Interviewer: What is the target?

Designer: A protein from an Acidobacteriota bacterium, annotated as containing a xylan-binding carbohydrate-binding module. We may be seeing just one domain.

Interviewer: And the site?

Designer: Mostly loops, rich in tyrosine, tryptophan and aspartate. Every structure and binding outcome here is computed, not measured.

Interviewer: The target sequence is: MVEDLRFSAVTYAGTWYTDNYSVNSGGSSVLALSAAARATFEFNGTVAKWIGYRDAWSGIANVYEDGVLKGQVDTYSATDQAQAVLYTITGLTSGAHTLTIEVTGTRNTSAKSAWVWVDAFEAASTD

The starting binder, a nanobody numbered sequentially along its chain, is: QVQLVESGGGLVQPGRSLRLSCAASGYTGNFYLMAWYRQAPGKQRELVASILINGEINYADSVKGRFTISRDNGKNTVYLQMNSLKPEDTAVYYCNVGPNYYWGQGTQVTVSS

Folding the sequences together gives this model.
Amino acid sequence: MVEDLRFSAVTYAGTWYTDNYSVNSGGSSVLALSAAARATFEFNGTVAKWIGYRDAWSGIANVYEDGVLKGQVDTYSATDQAQAVLYTITGLTSGAHTLTIEVTGTRNTSAKSAWVWVDAFEAASTD
Amino acid sequence: QVQLVESGGGLVQPGRSLRLSCAASGYTGNFYLMAWYRQAPGKQRELVASILINGEINYADSVKGRFTISRDNGKNTVYLQMNSLKPEDTAVYYCNVGPNYYWGQGTQVTVSS
């Protein structure tokens, strides 16, 4: 099962802005800049995805699976990319899990800012 | 649909000023990004200035200290104050909103003695 749960199933911490730009999923998405801002997706399944936006103003986020830091995602792109798959979890045991996106407030040297976008989260089960 | 209408272009002498405006309609809420680009004859379109929803501003090096971008979120309008104009500022100026999906038709700025 794939779910587009940008607002109703996701817990947000910190300051997030809503962008009602029509090219994003559902015509809106959210974005944050401040370090430690978080979006936490709770799901049941074995696979999950973080869908967002990449552009020249986009920065770096930490990614946690079930509260464990798994790495960083640099969401920068020189060209705009709507509905981009920014992170994919695979290989989870069936059951309840979380995916947390944490804004670092940092960016690569080419980026004009450090924004991190959430358009949607998706979850699925391979069984 | 989102519509963008630029105004304020014209022919001016070097050293003078112009103020460009771009009003966006057909959209409720605020754009994440509002920007001005320009394209001179025989050149590629270049970013002149951008202003983000949180007020963060960027300028091209060639216009820093001379141009000022601002936005009025209540009117979904972006402005470009262009001071100390030079012949090399001659171009068609385009407003852009989004992330980079909606463009105005452009307004000509010509700086010539």

Would you expect Y27K/Y32W to help it engage the target?

Designer: No, it should greatly hinder engagement. In the binder's CDR1, Y27 hydrogen-bonds to the backbone of target N20 and lies against Y21, while Y32 rests on target L31, W115 and W117. The variant has no reliable pose, and either swap could be responsible.

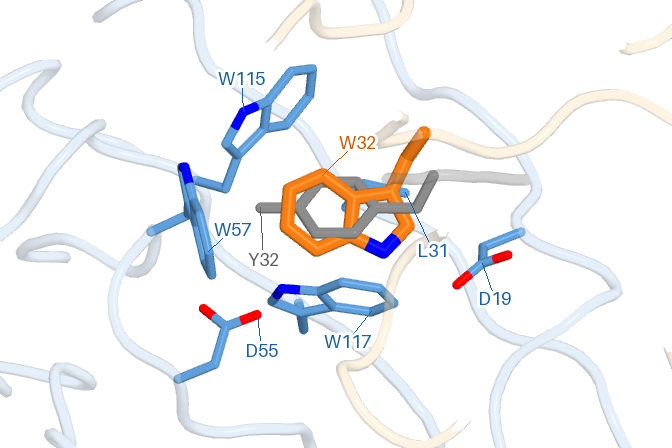
Y32W near target L31, W115 and W117, with the old side chain gray, the new one orange and target residues blue. The close-ups each come from a single predicted structure, whose polar contacts are dashed; the text goes by what most predictions agree on, which may be fewer bonds.

Interviewer: Does the binder attach better after N100E?

Designer: No, it is predicted to attach far less well. N100, in CDR3, only grazes target Y21 and D80, yet with glutamate no convincing complex emerges. Repulsion from D80 is a plausible cause.

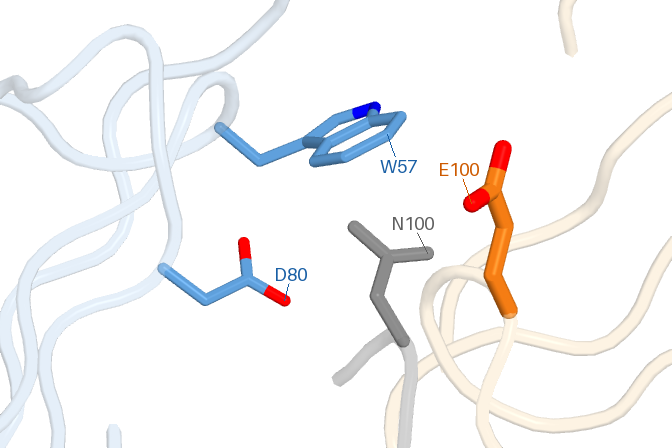
N100E near target W57 and D80.

Interviewer: Is the N100H variant going to bind worse?

Designer: No, about equally in the prediction. Histidine brushes target Y53 and D80. It is larger than asparagine but usually uncharged, which suggests charge was glutamate's problem. The starting design remains our reference, the best so far.

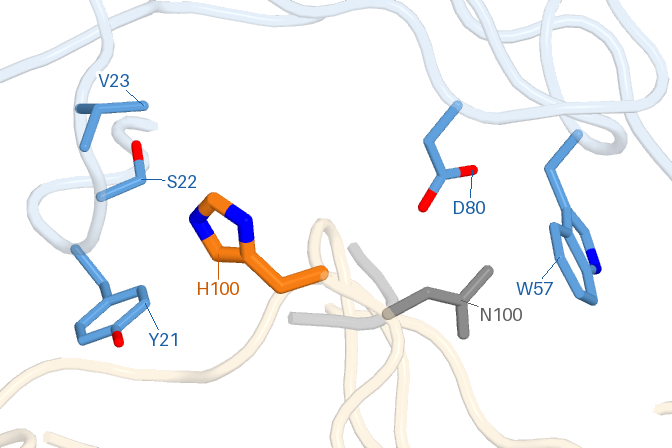
N100H near target Y21, W57 and D80.

Interviewer: Is Y101R expected to increase affinity?

Designer: No, a decrease is expected. The CDR3 tyrosine lies against target Y53 and D80, whereas arginine only skims Y21 and D80. It apparently gives up ring packing without gaining a salt bridge in this pose.

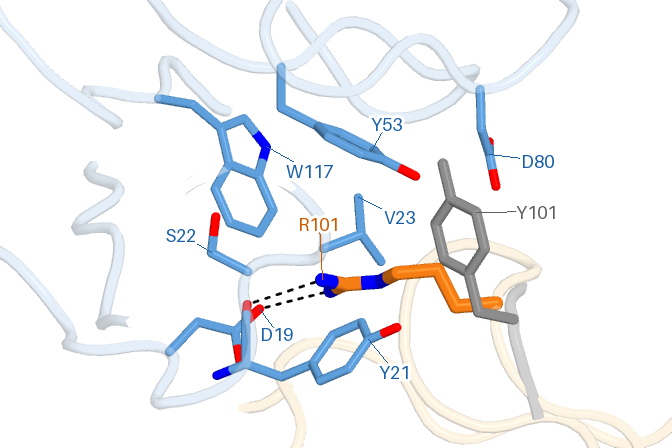
Y101R near target Y21, Y53 and D80.

Interviewer: How should Y32K/P99W rank?

Designer: Far below the reference in predicted binding, with no dependable pose. Binder Y32 loses the ring that covers target L31, W115 and W117. In CDR3, compact P99, nestled against target Y21, Y53 and W117, becomes much bulkier. Either could spoil the fit.

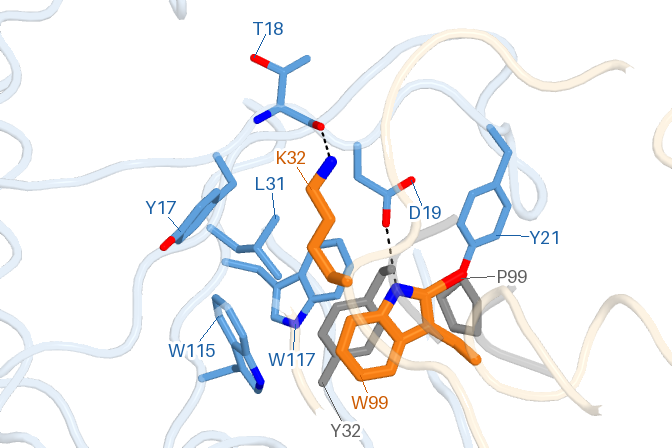
Y32K/P99W near target Y21, L31, W115 and W117.

Interviewer: Would you expect L52N to help engagement?

Designer: No, it should hinder it severely. CDR2's L52 sits against target W57 and W115, and the variant finds no trustworthy placement. A polar amide is probably a poor partner for those tryptophan rings.

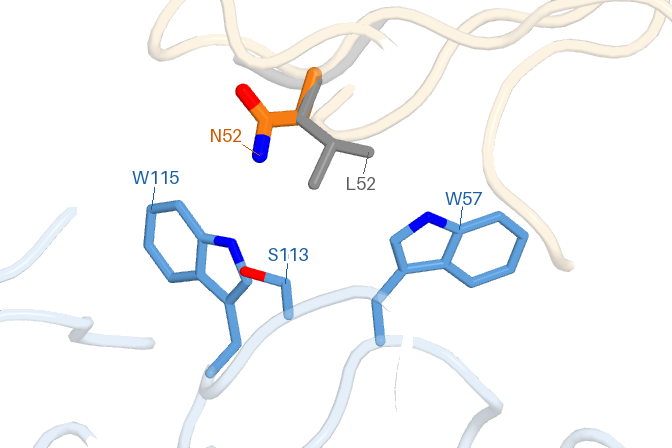
L52N, overlaid on the reference pose, near target W57 and W115.

Interviewer: After G98R, does the binder attach better?

Designer: Yes, far better in the model, so this becomes the reference. The CDR3 glycine makes no steady contact, and arginine only lightly touches target D19, W57 and W115. But the pose shifts. Binder Y32 leaves target W117, settles against Y17 and D19, and hydrogen-bonds to D19. Binder Y27 stops packing against target N20, and binder L52 leaves target W57. I infer that the benefit comes largely from this reseating.

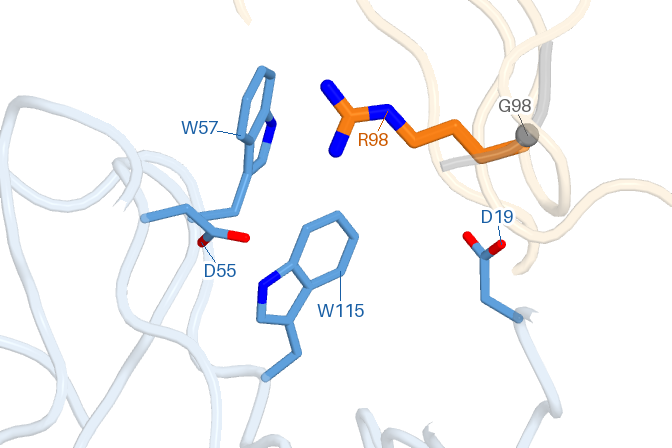
G98R near target D19, W57 and W115, with the old binder overlaid on the new pose.

Interviewer: Is Y32D going to bind worse?

Designer: Yes, far worse by prediction, with no credible pose. Binder Y32 now spans target Y17, D19, L31 and W115. Aspartate would remove that broad ring and put a negative charge near D19, its former hydrogen-bond partner.

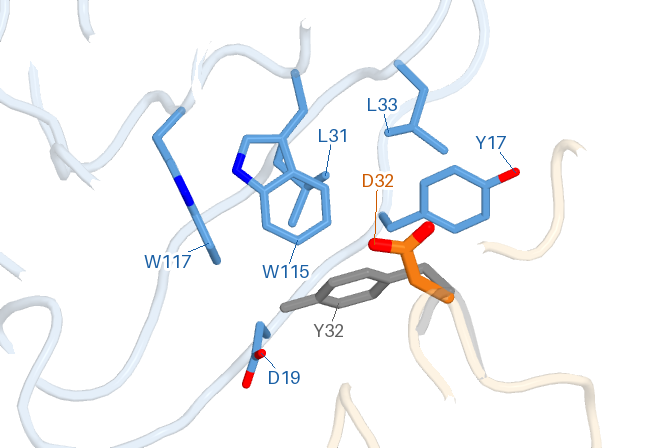
Y32D, overlaid on the reference pose, near target Y17, D19, L31 and W115.

Interviewer: Is N58T/R98G expected to increase affinity?

Designer: No, a large decrease is expected. CDR2's N58 hydrogen-bonds to the backbone of target K112, while threonine just grazes K112 and W57. With glycine back at 98, brushing only target D19, the pose shifts: binder Y32 abandons target Y17 and its D19 hydrogen bond and returns to W117. That fits arginine supporting the newer pose, though N58T may also contribute.

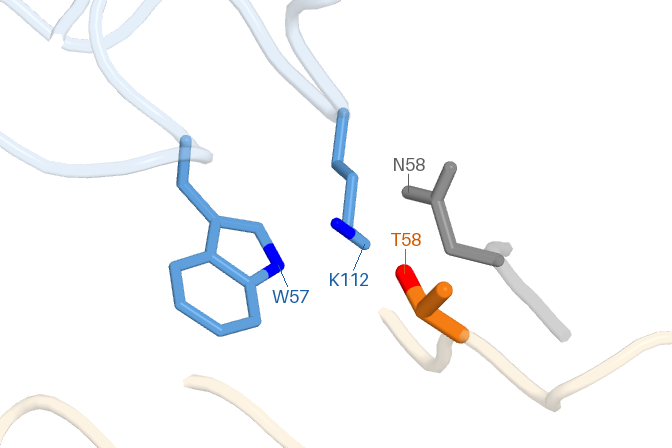
N58T near target W57 and K112.

Interviewer: Where should N54K/Y101F rank?

Designer: Far below the reference, according to the prediction. CDR2's N54 hardly meets target L33, and binder Y101 now lies on target D19 and Y21. One swap adds a charge and the other removes a hydroxyl. Without a reliable variant pose, the contacts don't explain the drop.

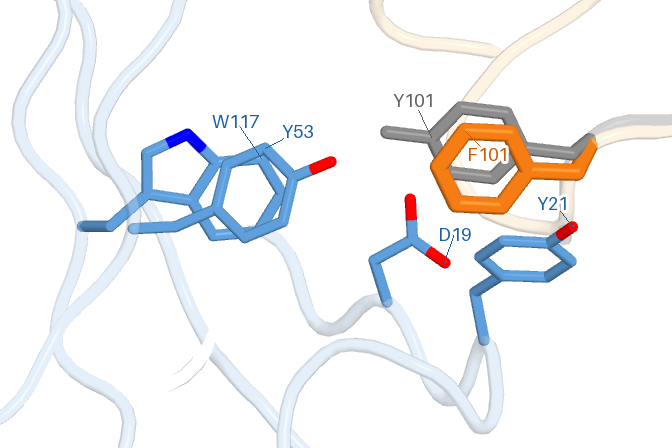
Y101F, overlaid on the reference pose, near target D19 and Y21.

Interviewer: Would you expect Y32P/Y101R to help engagement?

Designer: No, it should hinder it. Proline keeps contact with target L31 and W115 but loses Y17 and D19, and the arginine finds no steady partner. Binder N100 also loses its backbone hydrogen bond to target D19. A new hydrogen bond from binder S50 to target W57 apparently cannot compensate.

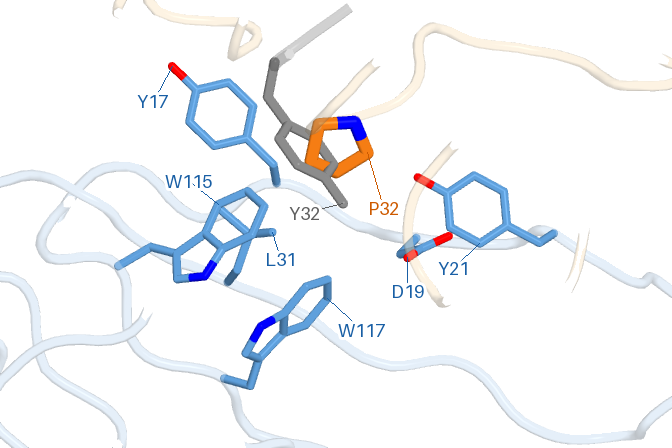
Y32P near target Y17, D19, L31 and W115.

Interviewer: Does the binder attach better with S50L/P99Y?

Designer: No, the modelled attachment is much weaker. In CDR2, leucine presses on target W57, which serine only brushed. Position 99 trades target D19 for D55, W57 and D80. But the pose shifts, costing binder Y32 its hold on target Y17 and its D19 hydrogen bond. The added bulk may push the binder out of position.

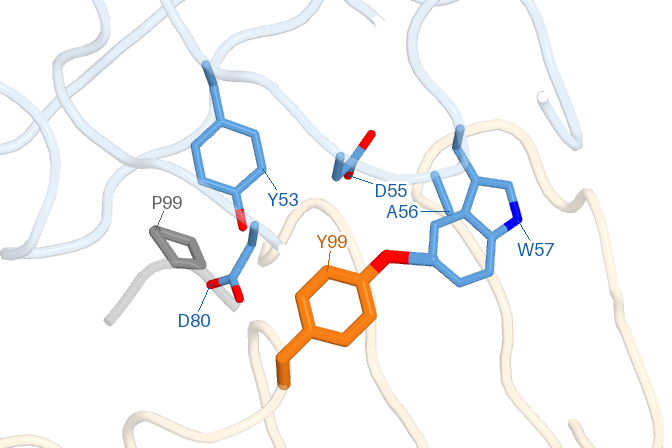
P99Y near target D55, W57 and D80, with the old binder overlaid on the new pose.

Interviewer: Is L33I/R98V going to bind worse?

Designer: Yes, the prediction is far worse, with no convincing placement. The binder's own L33, in CDR1, lies against target W57 and W115. Isoleucine branches closer to the backbone and may fit differently, while valine lacks R98's reach and charge. Their effects can't be separated.

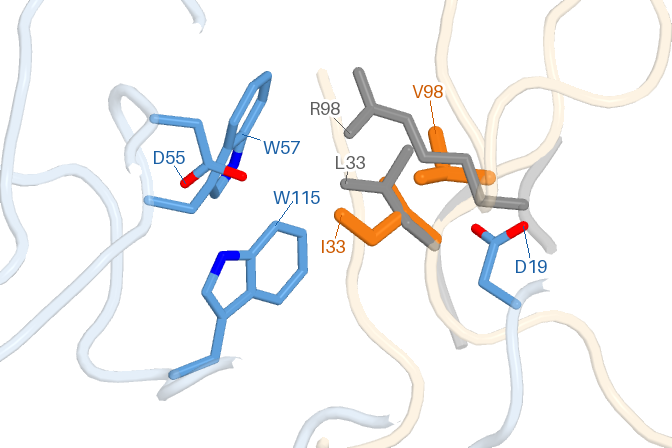
L33I/R98V, overlaid on the reference pose, near target D19, W57 and W115.

Interviewer: Is L52F/I53F expected to raise affinity?

Designer: No, a steep fall is expected. These CDR2 neighbours meet target W115 and Y17 respectively. Phenylalanines keep the nonpolar character, but no dependable complex results, perhaps because there isn't room for both rings.

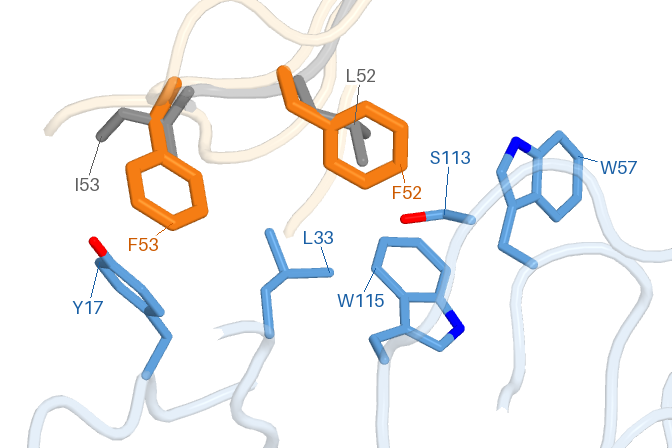
L52F/I53F near target Y17 and W115.

Interviewer: How should L52M/N100G rank?

Designer: Far below the reference in computed binding. Methionine keeps target W115 and adds target L33, and binder R98 gains a salt bridge to target D55. However, glycine loses N100's backbone hydrogen bond to target D19, and binder framework residue L47 leaves target W57. Glycine may loosen CDR3, though neither swap is isolated.

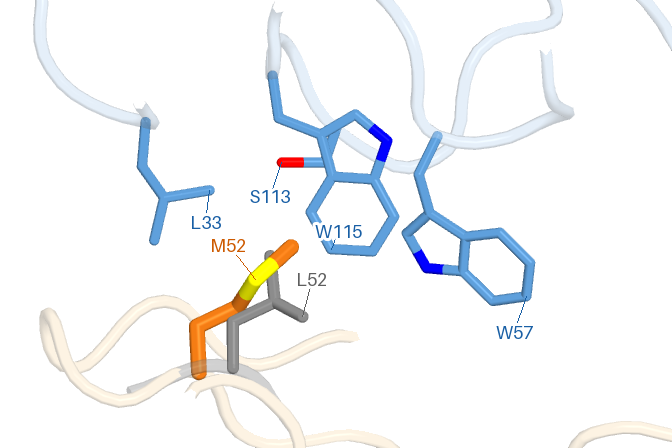
L52M near target L33 and W115.

Interviewer: Would you expect L52V/Y101R to help engagement?

Designer: Yes, it should help, and it becomes the reference. Valine keeps target W115 and adds target L33. R101 gives up tyrosine's contact with target D19 but stays on Y21, hydrogen-bonds to Y53 and forms a salt bridge with D80. Binder R98 also pairs with target D55, and binder S50 hydrogen-bonds to target W57. Y101R appeared in two weaker variants, so its value seems to depend on the pose and accompanying swaps. Neither swap earns the credit alone.

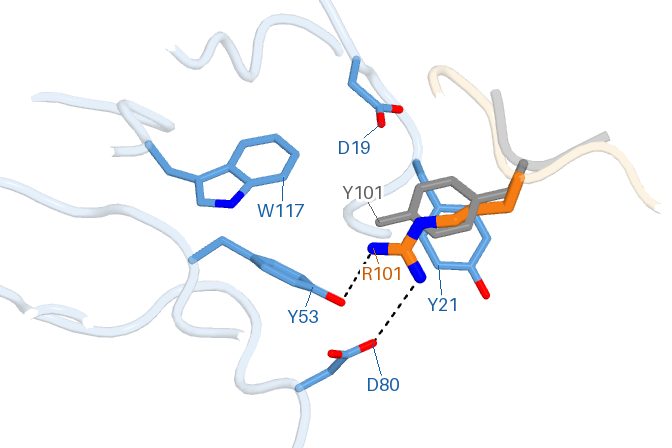
Y101R near target Y21, Y53 and D80.

Interviewer: Which design is best overall?

Designer: That one, carrying L52V/G98R/Y101R. It has a confidently modelled interface and is predicted to bind far better than the start.

Its sequence is: QVQLVESGGGLVQPGRSLRLSCAASGYTGNFYLMAWYRQAPGKQRELVASIVINGEINYADSVKGRFTISRDNGKNTVYLQMNSLKPEDTAVYYCNVRPNRYWGQGTQVTVSS

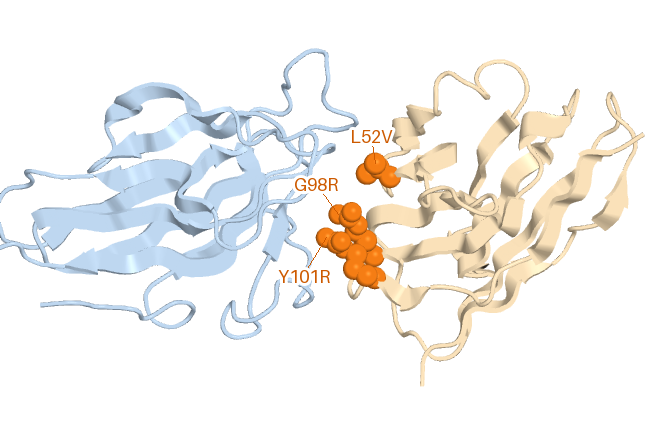
The final complex, with the target pale blue, the binder pale orange and side chains that differ from the start as orange spheres.

Interviewer: What does this target want from a binder?

Designer: The predictions favor tyrosine at binder position 32, covering target Y17, L31 and W115 and hydrogen-bonding to D19. They favor aliphatic side chains at binder 33, 52 and 53 against the target's aromatic rings, and a small serine at 50 beside target W57. At the edge, binder E56 pairs with target R107, and binder N58 rests on target K112.

In CDR3, they favor arginine at 98 facing target D55, with P99 and the N100 backbone against target D19. Arginine at 101 suits a pose that lets it reach target D80.

They disfavor acids at binder 32 or 100 and asparagine at 52. Bulky rings at 52, 53 or 99 and glycine at 100 also look risky, though those appear only in paired swaps.